# Changing a nanobody against a Campylobacter HP0268 family nuclease

The target was an HP0268 family nuclease from Campylobacter, possibly a single domain of it: MKFKLAKQTLNSKPKEVTIEEVIKILEEKKVIFLDHSNSSEDITKLVEKLNNFKVYVNTVKYGLVEDEFIYEVHIL

The starting nanobody, numbered sequentially along its chain, was: QVQLVESGGGLVQAGGSLRLSCAASGSDFSKLTMGWYRQAPGKQRDFLAVITSYDFTIYADSVKGRFTISRDNAKNTAYLQMNSLKVEDTAVYYCAAHDSASPDVFYWGQGTQVTVSS

The two are predicted to dock like this:
Amino acid sequence: MKFKLAKQTLNSKPKEVTIEEVIKILEEKKVIFLDHSNSSEDITKLVEKLNNFKVYVNTVKYGLVEDEFIYEVHIL
Amino acid sequence: QVQLVESGGGLVQAGGSLRLSCAASGSDFSKLTMGWYRQAPGKQRDFLAVITSYDFTIYADSVKGRFTISRDNAKNTAYLQMNSLKVEDTAVYYCAAHDSASPDVFYWGQGTQVTVSS
């Protein structure tokens, strides 16, 4: 299962990472930013895999166009 | 309600630098996503940069490497450092704020004029 990291420029291609890599980043940094193109179903599956943590998911918008957002995922 | 006040605009020669400031009030600044946009006459408002409450940044490709967004939560202020300015950077620059608790609401400043002369 793969996830796309949030882009740091609008026209770049999102980096793909495995769910194991996502979990590792979260364990180390407590937060990860995921691209809007990840489906809501995949975000839900990520949260389910993190059932040993308190998990918070925010949608961070940076514009008014529907795809101008990223997911912010936190663990506690 | 969030209120935003931009400052630091003005006239500058090509190749020069300016730093824009955006002072925010009326909400917990540390939870806001802060952004900078610009609008030239006859054009649509263009995204430049955003910084999240966890300091993740996104830039428009046209300004990456020349512009830097930053924030100072102690001063409730976001900044846009603009280096290597070009005549095409001439525009009104707007600060924007977004609180994820109100996902469809963006707050906008009144704008500050930046004019780059050759």
């Amino acid at each position: 299962m793969k996830f796309k990291l949030a882009k740091q420029t609008l026209n770049s291609k999102p980096k793909e990472v495995t769910i194991e890599e996502v979990i590792k980043i979260l364990e180390e940094k407590k937060v990860i930013f995921l691209d809007h193109s990840n489906s809501s179903e995949d975000i839900t599956k990520l949260v389910e895999k993190l059932n040993n943590f308190k998990v918070y998911v925010n949608t961070v918008k940076y514009g008014l166009v529907e795809d101008e957002f990223i997911y912010e995922v936190h663990i506690l | 309600q969030v209120q935003l006040v931009e400052s630091g605009g003005g006239l500058v020669q090509a190749g020069g630098s300016l730093r824009l400031s955006c002072a925010a009030s009326g909400s917990d600044f540390s939870k806001l996503t802060m952004g900078w946009y610009r609008q030239a006459p006859g054009k649509q408002r263009d995204f430049l940069a955003v910084i999240t409450s966890y300091d993740f940044t996104i830039y428009a490709d046209s300004v990456k490497g020349r512009f830097t967004i930053s924030r100072d939560n102690a001063k409730n202020t976001a900044y846009l450092q603009m280096n290597s300015l070009k005549v095409e950077d001439t525009a009104v620059y707007y600060c924007a704020a977004h609180d994820s608790a109100s996902p469809d609401v963006f707050y906008w400043g009144q704008g500050t004029q930046v004019t780059v002369s050759s």

All structures and binding outcomes here are computed predictions, not laboratory measurements.

Round 1. Isoleucine in place of His98, in the binder's CDR3, was predicted to improve binding. Histidine had rested against target Lys61 and hydrogen-bonded to its backbone, whereas isoleucine only grazed that residue. The binder's Asp104 also lost its salt bridge to Lys61, but its framework residues Arg45 and Trp108 gained contact with target Leu64, which may have outweighed the losses. This variant became the parent sequence.

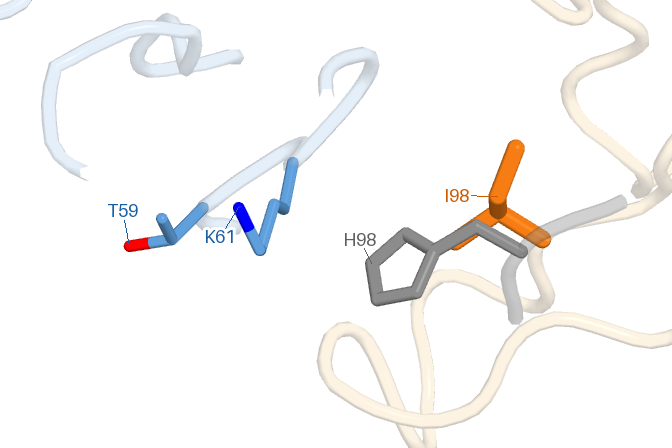
Isoleucine (orange) in place of binder His98 (gray), with target Thr59 and Lys61 (blue). Only one of the repeated predictions is pictured each time, with dashes for its possible hydrogen bonds; the text counts only contacts that most of the models share.

Round 2. With aspartate in place of Tyr54 in CDR2, the modelled interface deteriorated sharply. The tyrosine had covered target Val31, Phe33 and Glu72. Aspartate kept only Phe33 and brought a negative charge close to Glu72, so lost packing and repulsion probably both contributed.

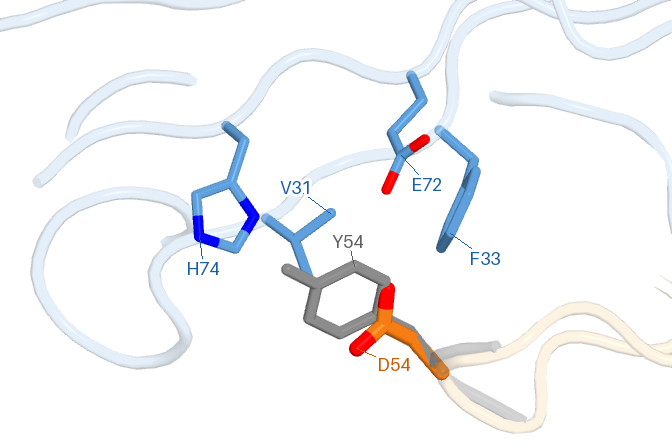
Aspartate in place of binder Tyr54, with target Val31, Phe33, Glu72 and His74.

Round 3. Tyrosine in place of Phe56 in CDR2 scored far below the parent sequence. The ring still met target Ala6, Phe33 and Ile70 and gained hydrogen bonds to the backbone of Ala6 and Lys7, but lost Gln8. Those bonds may not have repaid the cost of taking a hydroxyl out of water.

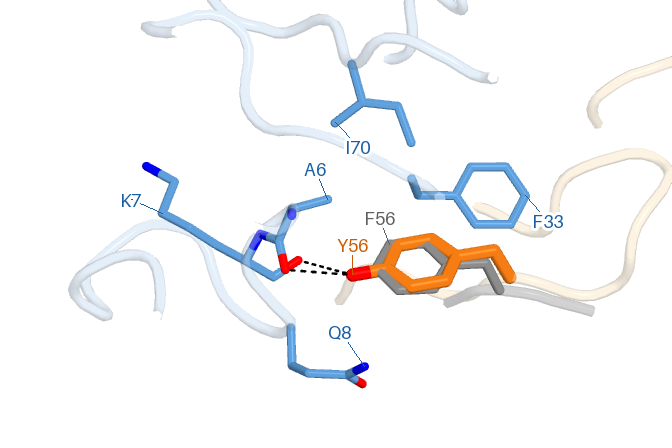
Tyrosine in place of binder Phe56, with target Ala6, Lys7, Gln8, Phe33 and Ile70.

Round 4. Phenylalanine in place of Thr33, tryptophan in place of Ile58 and serine in place of Pro103, one in each CDR, were together predicted to impair binding severely. The original residues had touched target Val60, Tyr62 and Ile70, and faintly Thr59 and Lys61. The variant could not be placed reliably on the target. Crowding by the larger rings was plausible, but no single change could be blamed.

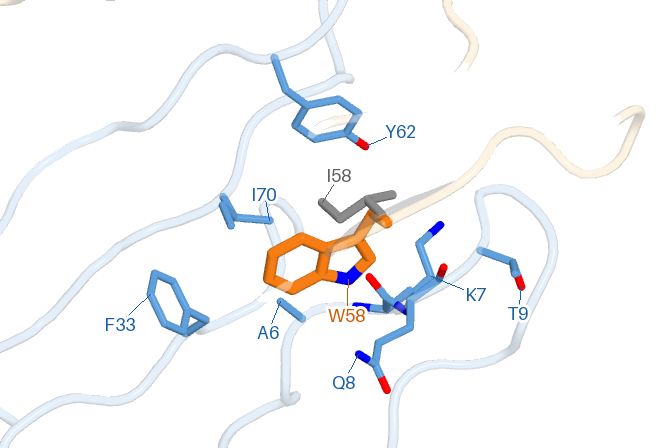
Tryptophan in place of binder Ile58, laid onto the parent's pose near target Gln8, Tyr62 and Ile70.

Round 5. Isoleucine in place of Asp28 in CDR1 scored about level with the parent sequence and was not kept. Neither residue made lasting contact with the target, which probably explained the indifference.

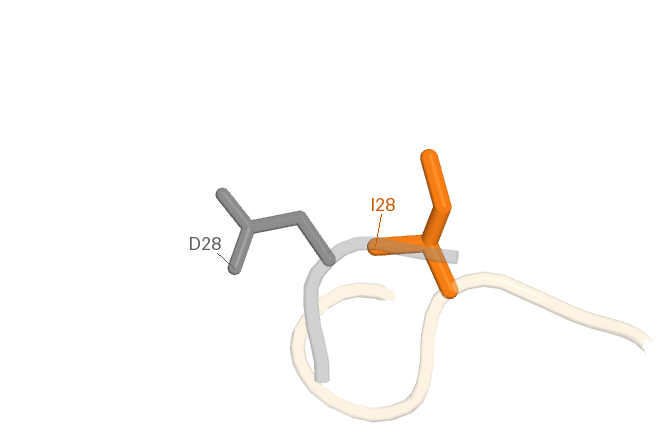
Isoleucine in place of binder Asp28, with no target residue close enough to draw.

Round 6. The modelled interface deteriorated greatly with isoleucine in place of Val50 and phenylalanine in place of Thr52, both in CDR2, plus tryptophan in place of Phe106 in CDR3. Binder position 50 stayed against target Tyr62, while position 52 traded target Phe33 for Val60, Tyr62 and Ile70. The tryptophan kept Tyr62 and gained Gly63 but lost Lys61 and Leu64. Three enlarged side chains around one target tyrosine may have been too much.

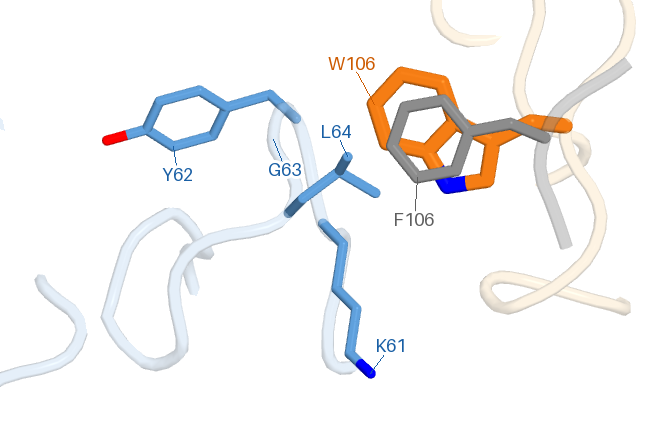
Tryptophan in place of binder Phe106, with target Lys61, Tyr62, Gly63 and Leu64.

Round 7. Aspartate in place of Tyr59 in CDR2 was predicted to diminish binding. The backbone hydrogen bonds to target Gln8 and Leu10 survived, so the contacts did not explain the decline.

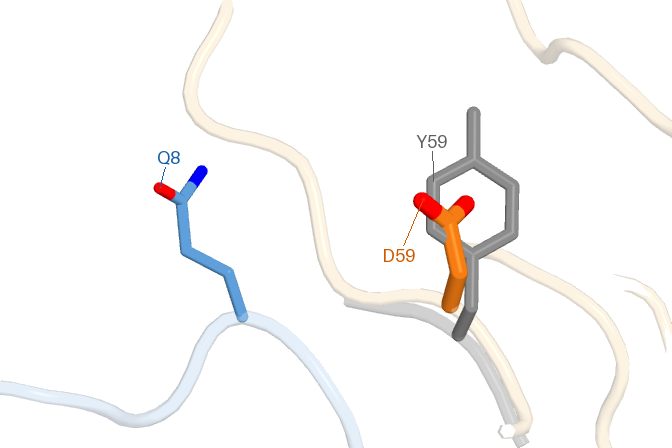
Aspartate in place of binder Tyr59, with target Gln8.

Round 8. Phenylalanine in place of Thr52, histidine in place of Ser53 and leucine in place of Phe106 together scored above the parent sequence. Threonine had reached only target Phe33, but the new ring spanned Phe33, Val60, Tyr62 and Ile70, a hydrophobic patch suited to an aromatic partner. The histidine and leucine made only glancing contacts, while binder Ile98 settled against target Val60 and Tyr62. This round could not apportion the credit, and all three changes were carried forward.

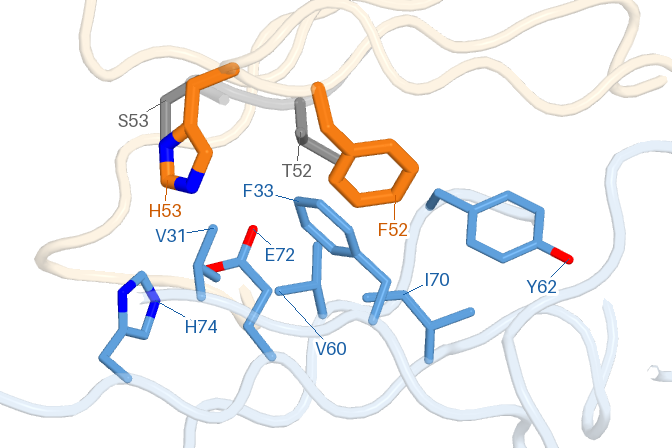
Phenylalanine and histidine in place of binder Thr52 and Ser53, with target Phe33, Val60, Tyr62, Ile70 and Glu72.

Round 9. Glutamate in place of Ile98 was predicted to diminish binding greatly. Isoleucine had lain against target Val60 and Tyr62, whereas glutamate merely brushed Val60 and Lys61 and formed no salt bridge. The binder's Tyr37 and Arg45 also lost target Leu64. Taken with the earlier histidine, this suggested a preference for a nonpolar side chain here.

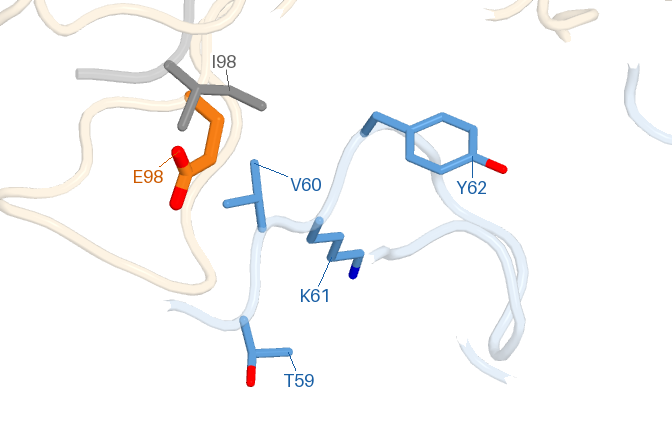
Glutamate in place of binder Ile98, with target Thr59, Val60, Lys61 and Tyr62.

Round 10. With valine in place of His53, the modelled interface improved, giving a new parent sequence. Both residues only skimmed target Phe33 and Glu72, and valine also skimmed His74. Binder Thr33 regained the contact with target Val60 that it had lost in round 8, while binder Tyr54 gave up a hydrogen bond to the backbone of target Lys29. The benefit may have been indirect, through how CDR2 sat.

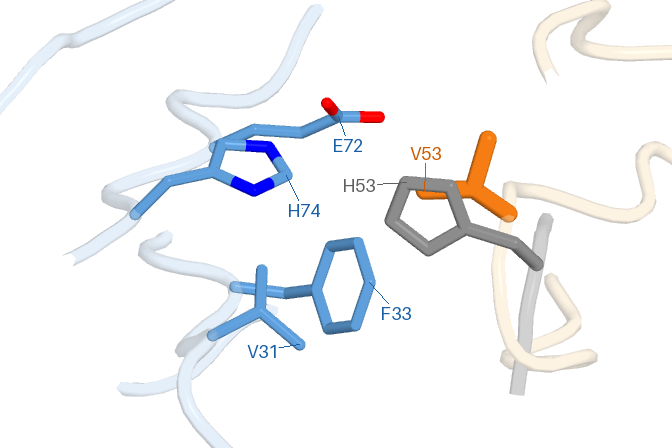
Valine in place of binder His53, with target Val31, Phe33, Glu72 and His74.

Round 11. Isoleucine in place of Val50, now on its own, scored far below the parent sequence. It still met target Tyr62, but binder Thr33 lost target Val60. The space seemed too tight for one more carbon, which may also have contributed in round 6.

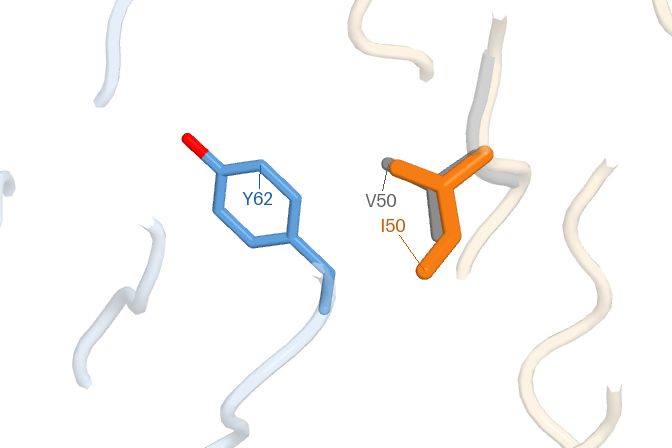
Isoleucine in place of binder Val50, with target Tyr62.

Round 12. Asparagine in place of Ile58 was predicted to impair binding severely. Isoleucine had leaned on the ring of target Tyr62, and with asparagine no dependable binding arrangement emerged. A small polar amide was probably a poor substitute for that nonpolar support.

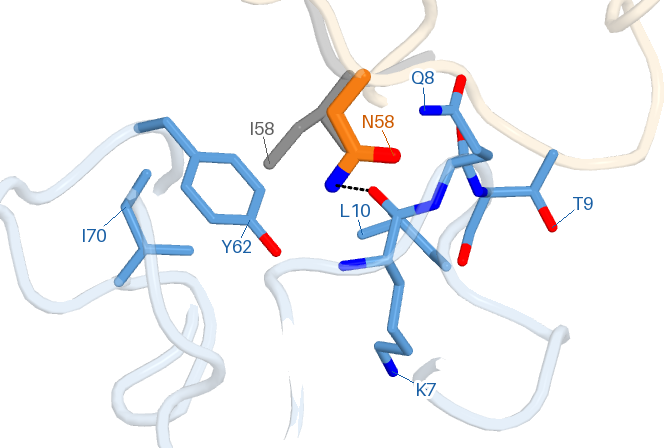
Asparagine in place of binder Ile58, with target Gln8, Leu10, Tyr62 and Ile70.

Round 13. The modelled interface deteriorated when threonine returned in place of Phe52. Threonine kept target Val60 and hydrogen-bonded to Glu72, but gave up Phe33, Tyr62 and Ile70. Binder Tyr37 also lost its hydrogen bond to the backbone of target Tyr62. This reversal isolated the phenylalanine's contribution, suggesting that broad packing was worth more here than the polar bond.

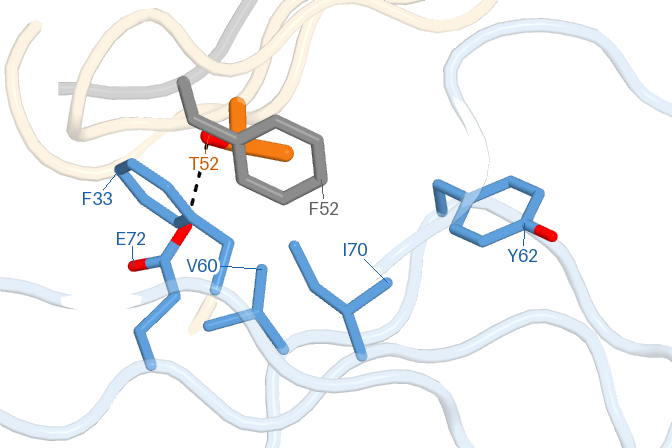
Threonine in place of binder Phe52, with target Phe33, Val60, Tyr62, Ile70 and Glu72.

Round 14. Methionine in place of Phe56 left predicted binding essentially unchanged and was not adopted. It held target Phe33 while letting go of Ala6 and Gln8. Those two contacts therefore looked dispensable, and the trouble with tyrosine in round 3 more likely lay in its hydroxyl.

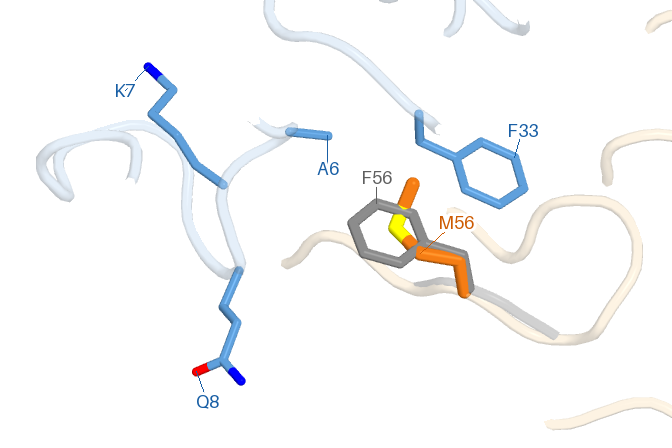
Methionine in place of binder Phe56, with target Ala6, Lys7, Gln8 and Phe33.

Round 15. Glycine in place of Phe52, lysine in place of Thr57 and threonine in place of Ser100 together scored below the parent sequence. Glycine left the target's hydrophobic patch, and the binder shifted position. Lysine, like the threonine before it, only grazed target Lys7 and Gln8, and binder position 100 lost a faint contact with target Asn58. Given round 13, the missing ring was the likeliest cause.

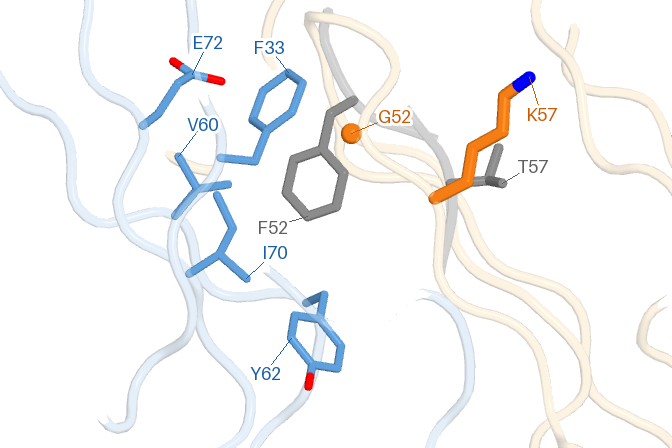
Glycine and lysine in place of binder Phe52 and Thr57, with target Phe33, Val60, Tyr62 and Ile70.

Round 16. With glutamine in place of Ile58, the modelled interface deteriorated sharply. Glutamine stayed against target Tyr62 and added hydrogen bonds to it and to the backbone of target Lys7. As with asparagine, burying an amide here may have cost more than it returned.

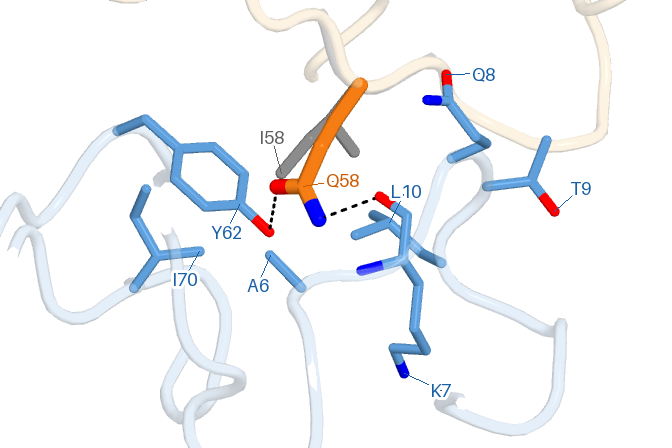
Glutamine in place of binder Ile58, with target Lys7, Gln8, Tyr62 and Ile70.

Round 17. Tyrosine in place of Val53, methionine in place of Tyr54 and leucine in place of Pro103 were jointly predicted to diminish binding. The new tyrosine reached target Val31 and His74, but methionine held Val31 more loosely than binder Tyr54 had. Leucine, like proline, hardly engaged the target. Moving the ring one position along apparently did not replace it, though the changes were not separated.

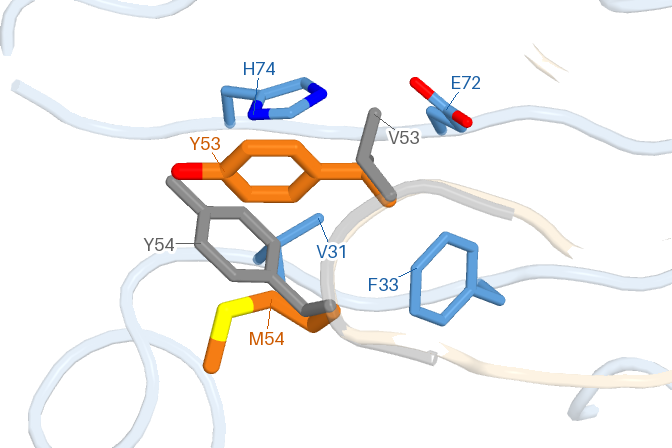
Tyrosine and methionine in place of binder Val53 and Tyr54, with target Val31, Phe33, Glu72 and His74.

Round 18. Alanine in place of Thr33, threonine in place of Phe52 and leucine in place of Tyr54 scored far below the parent sequence. Alanine nearly lost target Val60, threonine gave up target Phe33 and Tyr62, and leucine traded target Val31 for Phe33 and Glu72. The binder's framework also lost its Tyr62 hydrogen bond and two contacts with target Leu64. The drop exceeded that from threonine alone, so the other changes probably added to it.

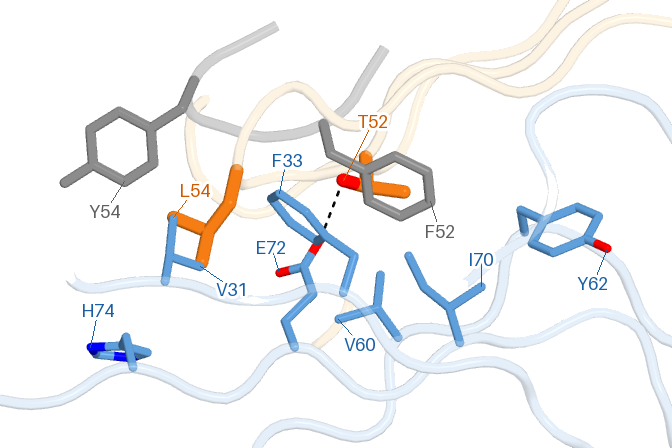
Threonine and leucine in place of binder Phe52 and Tyr54, with target Val31, Phe33, Val60, Ile70 and Glu72.

The best design came from round 10 and carried Phe52, Val53, Ile98 and Leu106. It scored far above the starting nanobody, with a confidently modelled interface: QVQLVESGGGLVQAGGSLRLSCAASGSDFSKLTMGWYRQAPGKQRDFLAVIFVYDFTIYADSVKGRFTISRDNAKNTAYLQMNSLKVEDTAVYYCAAIDSASPDVLYWGQGTQVTVSS

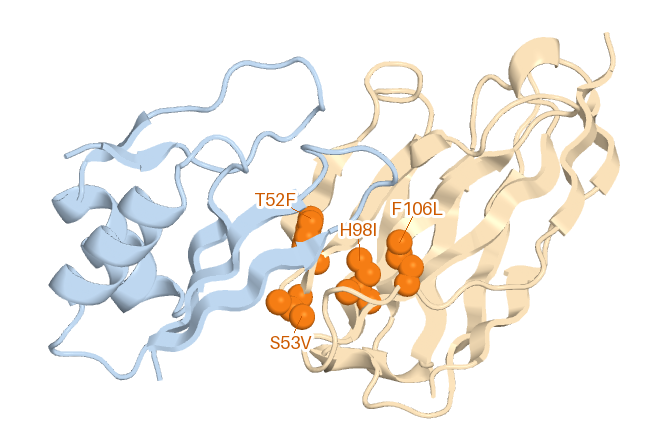
The final complex, with the target pale blue, the binder pale orange and side chains that differ from the start as orange spheres.

The predictions favored nonpolar cover, closely matched in size, over target Phe33, Val60, Tyr62 and Ile70. On the binder, that meant an aromatic ring at position 52, valine at 50, isoleucine at 58 and 98, and phenylalanine or methionine at 56. Valine was preferred to histidine at 53, and every variant lacking Tyr54, beside target Val31, fared worse.

Around this core, the binder's framework held target Leu64 through Tyr37, Arg45 and Trp108, and target Leu10 and Tyr62 through Phe47. Hydrogen bonds ran from binder Tyr37 to the backbone of target Tyr62, from the backbone of binder Tyr59 to target Gln8 and Leu10, and from binder Asp61 to target Thr9 and Asn11.

The predictions disfavored acidic residues at binder positions 54, 59 and 98, extra bulk at 50, a hydroxyl on the ring at 56 and amides at 58. New hydrogen bonds repeatedly failed to compensate for placing polar groups against this largely hydrophobic surface.